User: What surface does my 63-residue minibinder cover on the dirigent protein from Ceratopteris richardii?

Target: MTVWMWIGDNGRKPRQLKGSRLHYYTQLDIRSPGISTAFLRPINTTFSRNSGAGTLFALNITKEVAPTSKLLGSVRGYTVETSYLGFPDSWLLEVAFVEYDDGKYNGTLQLQGLAQQSLTELAITGGSGSFRGAKGYLVVTQVVDSLPTRTFRHDLTFL

Starting binder: RKRSKGPLTQAFQMMLYIYVMKKDDESVEELLREAKEDGREREATFLEELKEVKEERRREEEQ

The two are predicted to dock like this:
């Protein structure tokens, strides 16, 4: 068996992720079982609404805005309310990974940061496969806000 | 803290959903009243929508 070491082939696997951009759409269906769930109870609800509460999530990511468009993988992780009093002063710690495959890029991304009420920027702290050694940031914006499905755009910038 | 007028983040929306589904109606109404008074219009609108989801589930469970 001959093992090929392919160096400089930008057509098969990007050699340099730095300066690249990607985007995908997440599909949040708040009525669908298994999309998100409570897994941490608030610390003390006599003085705070939800300080210490945590959620798990596993959301499909798609190539286009429509939930039925090409599936690229999933974003999975958790959030924890770290503010002293909880709502409305939310300081949500978010830790997640993305499983991503669009035919050109195939691998995982590691994400971490503070999710605020309106605009979230998360750090890209690493990855695997096509994203080995990744660093950069991700900006989340909402593109569909109707129920039951809400759709967000993730814009990734690799540094 | 300065209130944003932009759309709510995914994480914040899911945390609000869990709060509405887990807490009593009085607690939810208090948060909604505060959101309206503070001019947090997108949060208030979403809370109203979540209340409707909660009521739909109650009616379905009573069937």
């Amino acid at each position: 068996m001959t093992v090929w070491m392919w160096i400089g082939d930008n057509g098969r696997k990007p050699r340099q992720l730095k300066g690249s951009r990607l985007h995908y759409y997440t599909q949040l269906d708040i009525r669908s079982p298994g999309i998100s769930t409570a897994f941490l109870r608030p610390i003390n609800t006599t003085f705070s609404r939800n300080s210490g509460a945590g959620t798990l999530f596993a959301l499909n990511i798609t190539k286009e805005v429509a939930p039925t468009s090409k599936l690229l993988g999933s974003v999975r992780g958790y959030t924890v309310e770290t503010s002293y009093l909880g709502f409305p002063d939310s300081w949500l710690l978010e830790v997640a990974f993305v499983e991503y495959d669009d035919g050109k890029y195939n691998g995982t991304l590691q994400l971490q940061g503070l999710a605020q009420q309106s605009l979230t920027e998360l750090a890209i702290t690493g990855g695997s496969g096509s994203f080995r050694g990744a660093k950069g940031y991700l900006v989340v914006t909402q593109v569909v806000d109707s129920l039951p499905t809400r759709t967000f755009r993730h814009d990734l910038t690799f540094l | 803290r300065k209130r944003s007028k932009g759309p709510l983040t995914q994480a914040f929306q899911m945390m609000l959903y869990i709060y509405v589904m887990k807490k009593d109606d009085e607690s939810v109404e208090e948060l909604l009243r505060e959101a309206k008074e503070d001019g947090r219009e997108r949060e208030a609108t979403f809370l109203e929508e979540l209340k409707e989801v909660k009521e739909e589930r109650r009616r379905e469970e009573e069937q």

Reply: It covers a face of β-strands and the surrounding loops. The binder's first helix lies across the strands, its N-terminal loop runs beside target Gln116 to Ser118, and its second and third helices reach target Arg49, Arg150 and Arg31. All structures and binding outcomes here are computed, not measured.

User: If the binder carried R1G and E34A, would its predicted binding get stronger?

Reply: No, it is predicted to weaken greatly. Binder Arg1 and Glu34 form salt bridges with target Asp89 and Arg49, respectively. Both replacements remove a charge, which may explain why the variant cannot be placed reliably. The starting design remains the current lead.

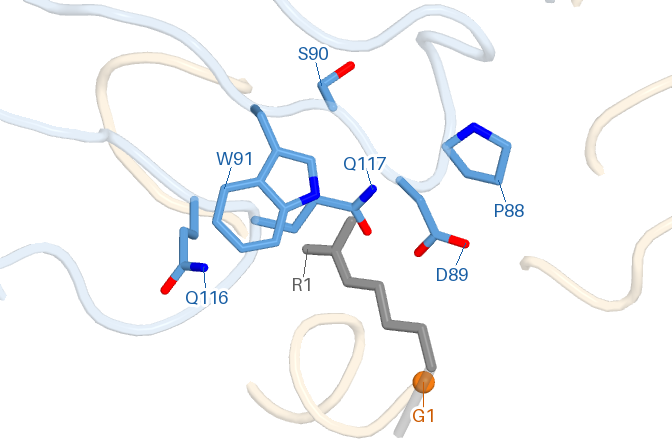
R1G near target Asp89, with the old side chain gray, the new one orange and target residues blue. The close-ups each come from a single predicted structure, whose polar contacts are dashed; the text follows the consensus of the predictions, so the two can differ.

User: So if I introduce Y19F and E56N, does predicted binding go down?

Reply: Yes, it drops in the prediction. Binder Tyr19 rests against target Arg49 and Phe87, and binder Glu56 pairs with target Arg31. The lost hydroxyl or the lost charge could matter, but the new arrangement is too uncertain to interpret.

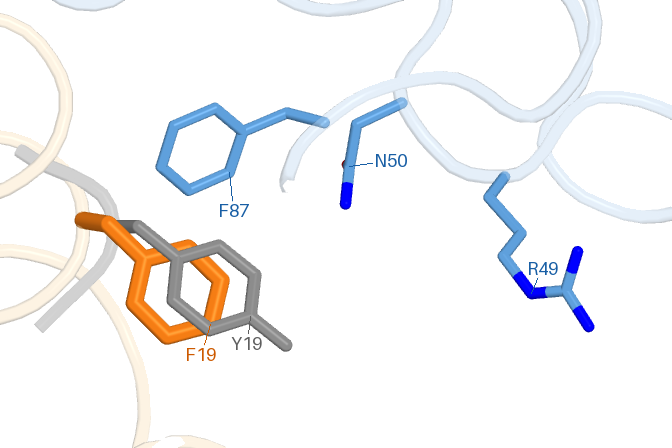
Y19F beside target Arg49, Asn50 and Phe87.

User: Is modelled binding gained or reduced with T9S and M15Q?

Reply: Gained, in the model, making this the current lead. Binder Ser9 keeps threonine's hydrogen bonds to the backbone of target Gln116 and Gln117. In the first helix, Gln15 stays against target Thr55, Phe87 and Leu92, as methionine does, and adds hydrogen bonds to Thr79 and the Ala53 backbone. An amide plausibly suits this partly polar site, though the trial cannot separate the replacements.

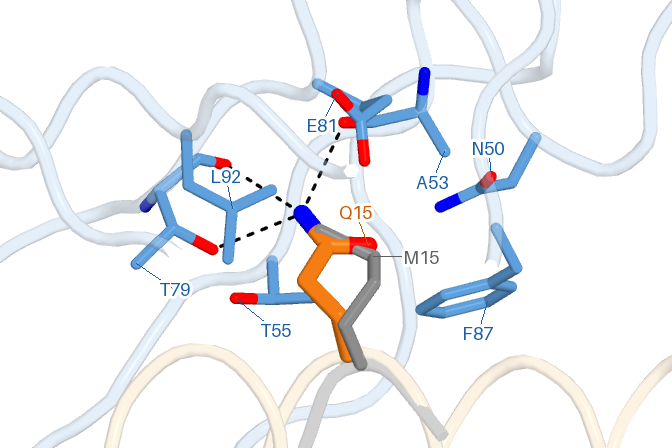
M15Q among target Ala53, Thr55, Thr79, Phe87 and Leu92.

User: Would L8F and E49T tighten or loosen the predicted grip?

Reply: They are expected to loosen it. Binder loop residue 8 goes from glancing contacts to resting on target Gln117. In the third helix, Thr49 still touches target Leu147 but loses glutamate's salt bridge to Arg150, a likely cost.

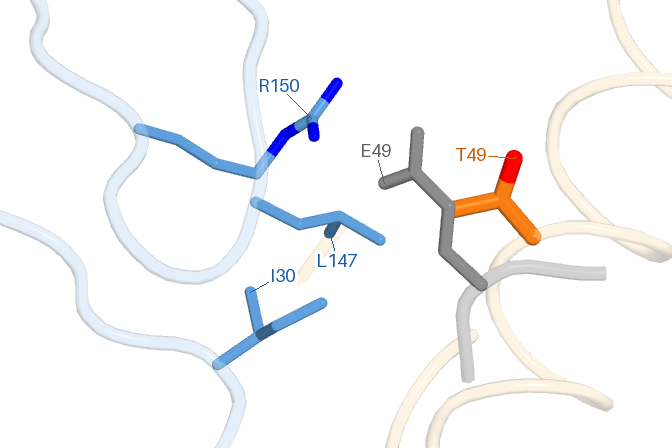
E49T near target Leu147 and Arg150.

User: With I18F and V53S, would computed binding get stronger?

Reply: No, it is predicted to stay about the same, so neither is kept. Binder Phe18 covers the same target residues as isoleucine, Ser36 to Ala38 and Thr55. Binder Ser53 gives up most of valine's contact with target Ile30 and Arg31. Both positions seem tolerant, unless the effects cancel.

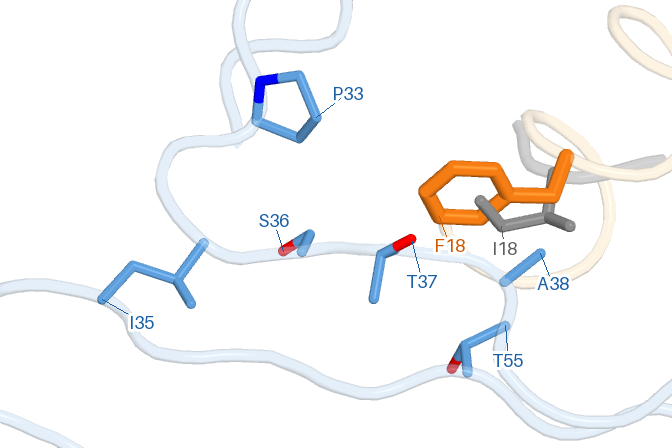
I18F beside target Ser36, Thr37, Ala38 and Thr55.

User: If I introduce Q13V and Q15A, does modelled binding go down?

Reply: No, it holds roughly steady in the model, and the current lead stands. Binder Val13 trades a hydrogen bond to target Gln142 for contact with Leu28. Binder Ala15 loses glutamine's hydrogen bonds, and the whole binder shifts. The new nonpolar contact may offset those losses.

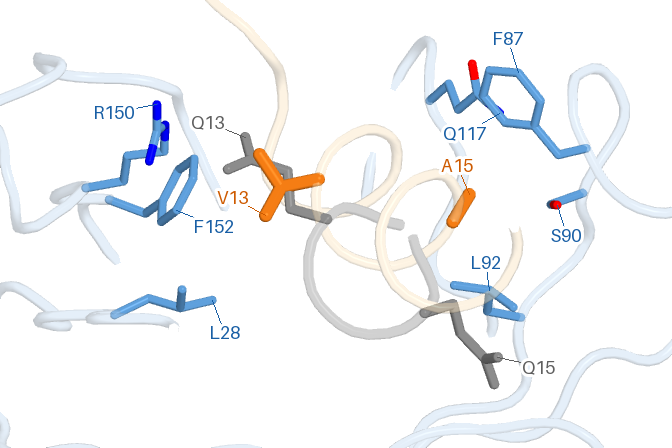
Q15A and Q13V with target Leu28, Phe87, Leu92 and Phe152.

User: Is predicted binding gained or reduced with A11Y and R57W?

Reply: Greatly reduced, in the prediction. Binder Ala11 only grazes target Thr79, Leu92 and Ala115, and binder Arg57 lies loosely by target Arg31. Tyrosine may be too large for the space beneath the first helix, but no dependable placement emerges to check that.

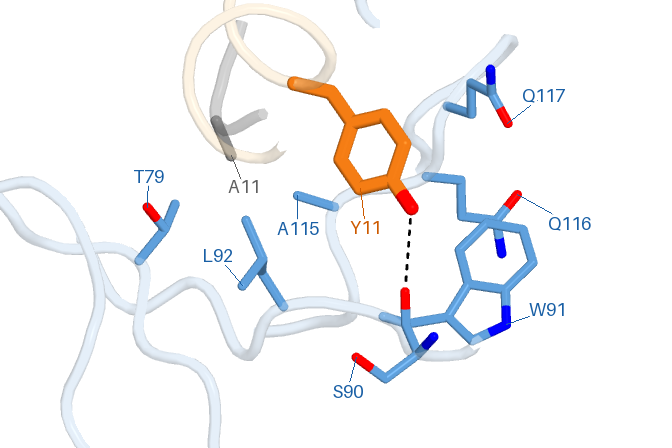
A11Y near target Thr79, Leu92 and Ala115.

User: Would F12G and R40I tighten or loosen the modelled grip?

Reply: Loosen it, by the prediction. Glycine removes the binder ring that lies against target Phe87, Pro88, Ser90 and Gln117, and may also destabilize the first helix. Binder loop residue 40 loses its contact with target Pro88.

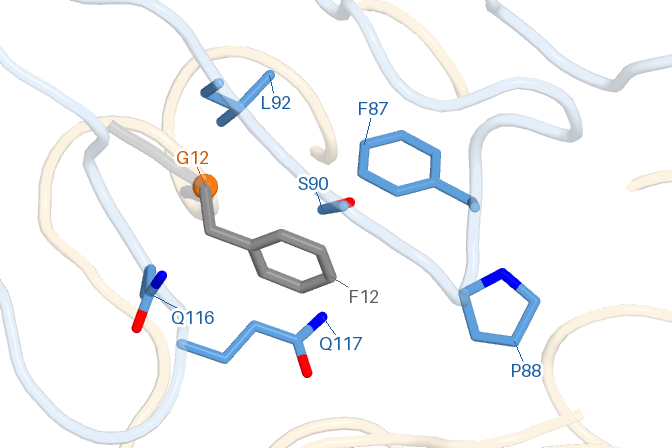
F12G beside target Phe87, Pro88, Ser90 and Gln117.

User: If the binder carried F12Y and I18S, would predicted binding get stronger?

Reply: Yes, it is predicted to strengthen, and this becomes the current lead. Binder Tyr12 keeps phenylalanine's contacts, while the smaller Ser18 retains only target Thr37. Hydroxyls may suit these partly polar loops, but neither forms a new hydrogen bond to the target, so the contacts leave the gain largely unexplained.

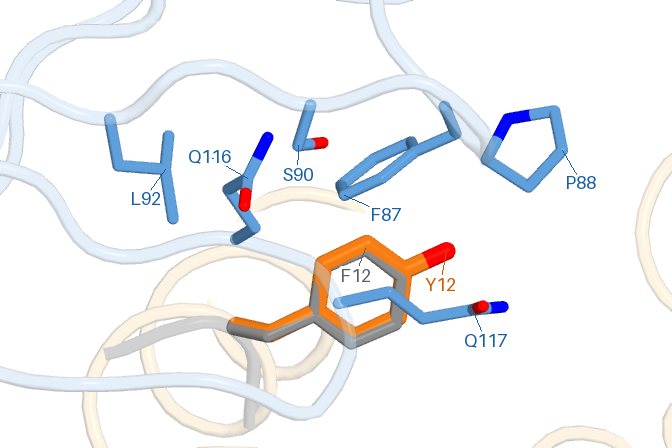
F12Y beside target Phe87, Pro88, Ser90 and Gln117.

User: So with Q13M and E49D, does computed binding go down?

Reply: No, computed binding goes up, and both join the current lead. Binder Met13 gives up hydrogen bonds to target Gln142 and Arg150 and lies against Leu28 and Arg150. A flexible nonpolar chain plausibly fits this strand surface. Binder Asp49, though shorter than glutamate, preserves the salt bridge to target Arg150. Either could contribute.

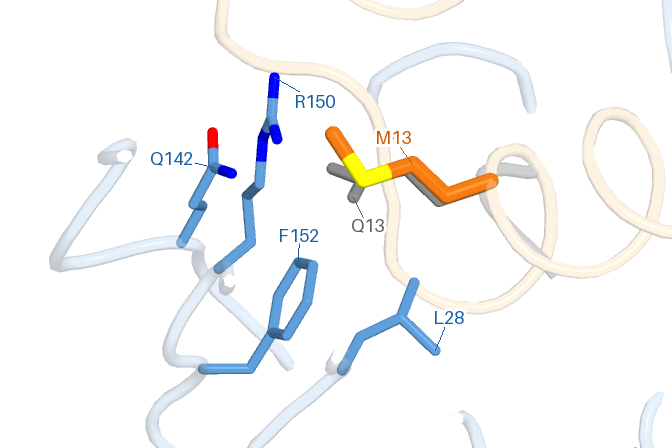
Q13M among target Leu28, Gln142, Arg150 and Phe152.

User: Is modelled binding gained or reduced with S9L and R57M?

Reply: Sharply reduced, in the model. Binder Leu9 touches target Gln116 and Gln117 but loses serine's hydrogen bonds to their backbone. Threonine also makes those bonds, suggesting this loop needs a small hydroxyl-bearing residue. Binder Met57 additionally loses arginine's hydrogen bond to the target Arg31 backbone.

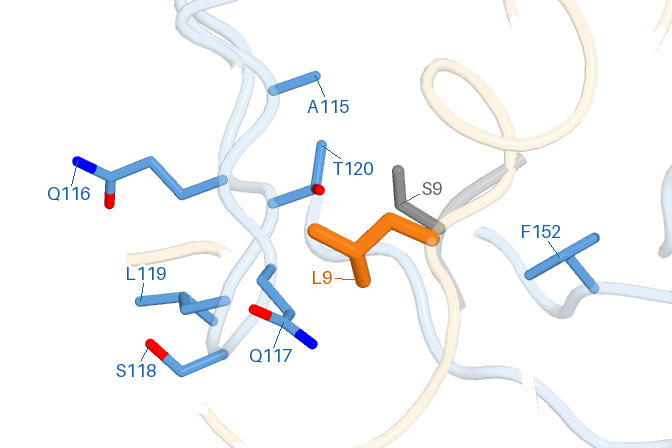
S9L beside target Gln116, Gln117 and Ser118.

User: Would E34D and F46Q tighten or loosen the predicted grip?

Reply: They are expected to loosen it. Binder Asp34 keeps the salt bridge to target Arg49. In the third helix, Gln46 exchanges phenylalanine's packing against target Ile30 and Arg150 for hydrogen bonds to Asp145 and Arg150. Those bonds compete with water and may not repay the lost ring.

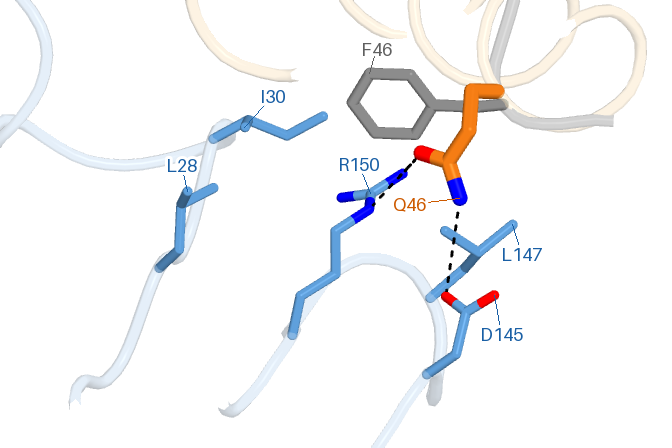
F46Q near target Ile30, Asp145 and Arg150.

User: Would Y12L and D49S make computed binding stronger?

Reply: No, it is predicted to weaken instead. Binder Leu12 reaches target Leu92 but leaves Pro88 and Ser90, and binder Ser9 loses its hydrogen bonds to the neighboring target loop. Binder Ser49 forfeits the salt bridge to target Arg150, as threonine does, hinting that the charge matters.

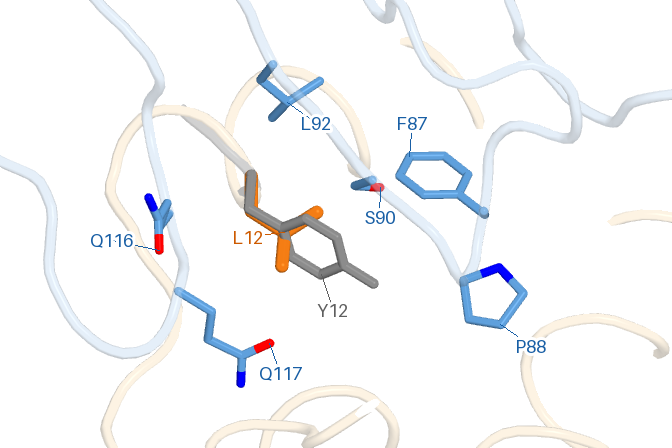
Y12L among target Phe87, Pro88, Ser90 and Leu92.

User: If I introduce Y12D and E30A, does predicted binding go down?

Reply: Yes, it drops steeply in the prediction. Binder Asp12 loses the ring's packing and merely brushes target Gln117. Binder Glu30, in the second helix, has little contact to lose, so position 12 is the likelier cause.

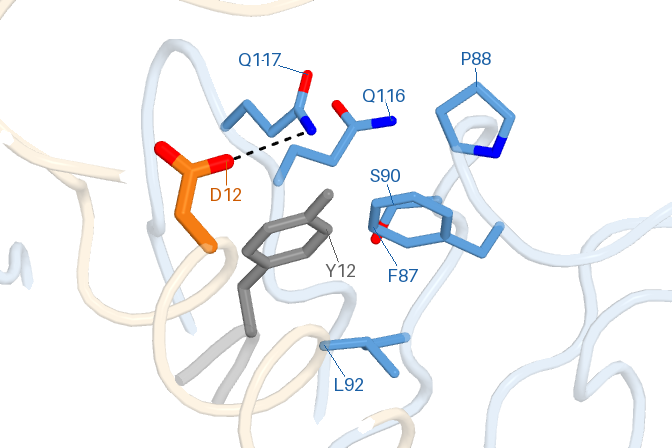
Y12D near target Phe87, Pro88 and Gln117.

User: Is computed binding gained or reduced with K22I and E56T?

Reply: Greatly reduced, as computed. In the first helix, Ile22 touches target Ala38 but loses lysine's hydrogen bond to the Thr37 backbone. Binder Thr56 loses the salt bridge to target Arg31. These polar links may hold the interface's edge in place.

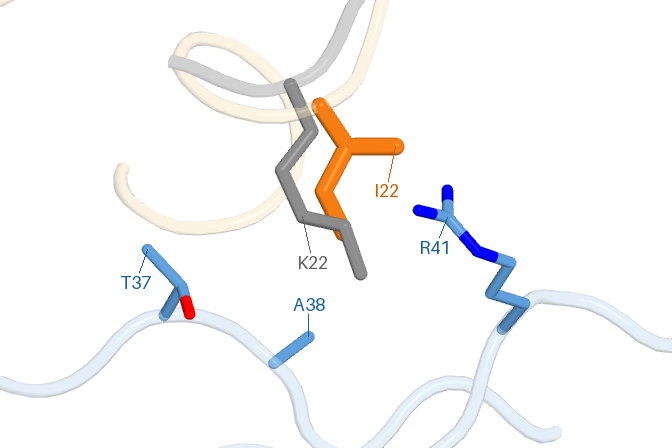
K22I beside target Thr37, Ala38 and Arg41.

User: Would L16F and Y19R tighten or loosen the modelled grip?

Reply: Loosen it greatly, in the model. Both binder positions still touch target Phe87, but residue 19 loses contact with target Arg49. Repulsion between the arginines is plausible, as is crowding by the larger binder Phe16.

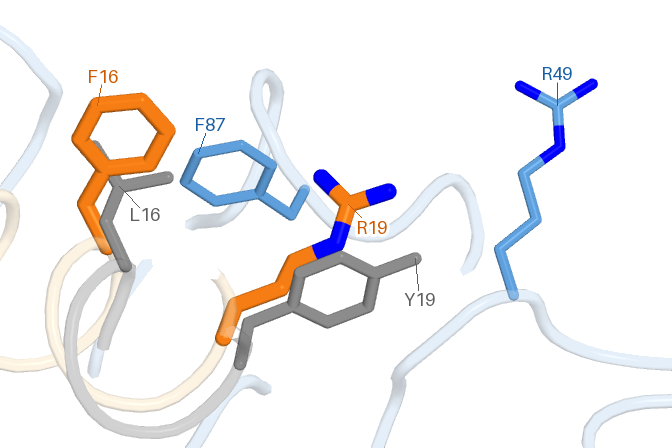
Y19R and L16F with target Arg49 and Phe87.

User: If the binder carried S4G and E43R, would predicted binding get stronger?

Reply: No, it is predicted to become far weaker. Binder Ser4 has only faint contacts to lose. In the third helix, Arg43 loses glutamate's hydrogen bond to target Gln117 and only skims Pro88 and Asp89. The binder shifts, and its Tyr12 leaves target Pro88 and Ser90, so the charge reversal may disturb the wider fit.

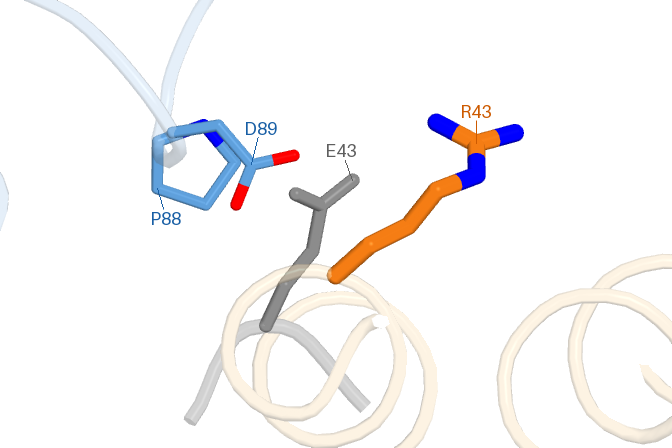
E43R near target Pro88 and Asp89, with the old binder laid onto the new pose.

User: Which design comes out best overall?

Reply: The current lead, carrying T9S, F12Y, Q13M, M15Q, I18S and E49D. It is predicted to bind far better than the start, with a confidently modelled interface.

Final binder: RKRSKGPLSQAYMMQLYSYVMKKDDESVEELLREAKEDGREREATFLEDLKEVKEERRREEEQ

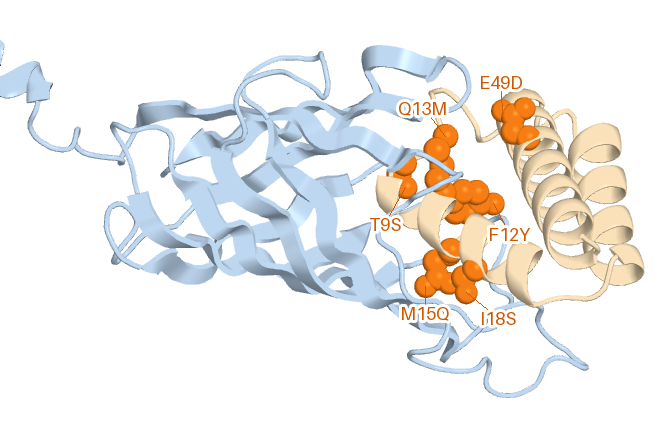
The whole final complex, with the target pale blue, the binder pale orange and side chains that differ from the start as orange spheres.

User: What does this target want from a binder?

Reply: The replacements come in pairs, so individual preferences are inferences. In the binder's first helix, the predictions favor an aromatic ring at 12 against target Phe87 and Pro88, a nonpolar chain at 13 against target Leu28, and tyrosine at 19 beside target Arg49. Glutamine suits 15 without appearing essential, and 18 tolerates varied sizes. Binder Gln10, never replaced, hydrogen bonds to target Thr26 and His154.

Around that helix, they favor a small hydroxyl-bearing residue at binder position 9, phenylalanine at 46, and acids at 34, 49 and 56 facing target Arg49, Arg150 and Arg31, respectively. They also favor keeping the hydrogen bonds of binder Lys22, Glu43 and Arg57. They disfavor bulk at binder positions 9 and 11, losing the ring at 12, positive charge at 19 or 43, and neutralizing the acids that pair with the target's arginines.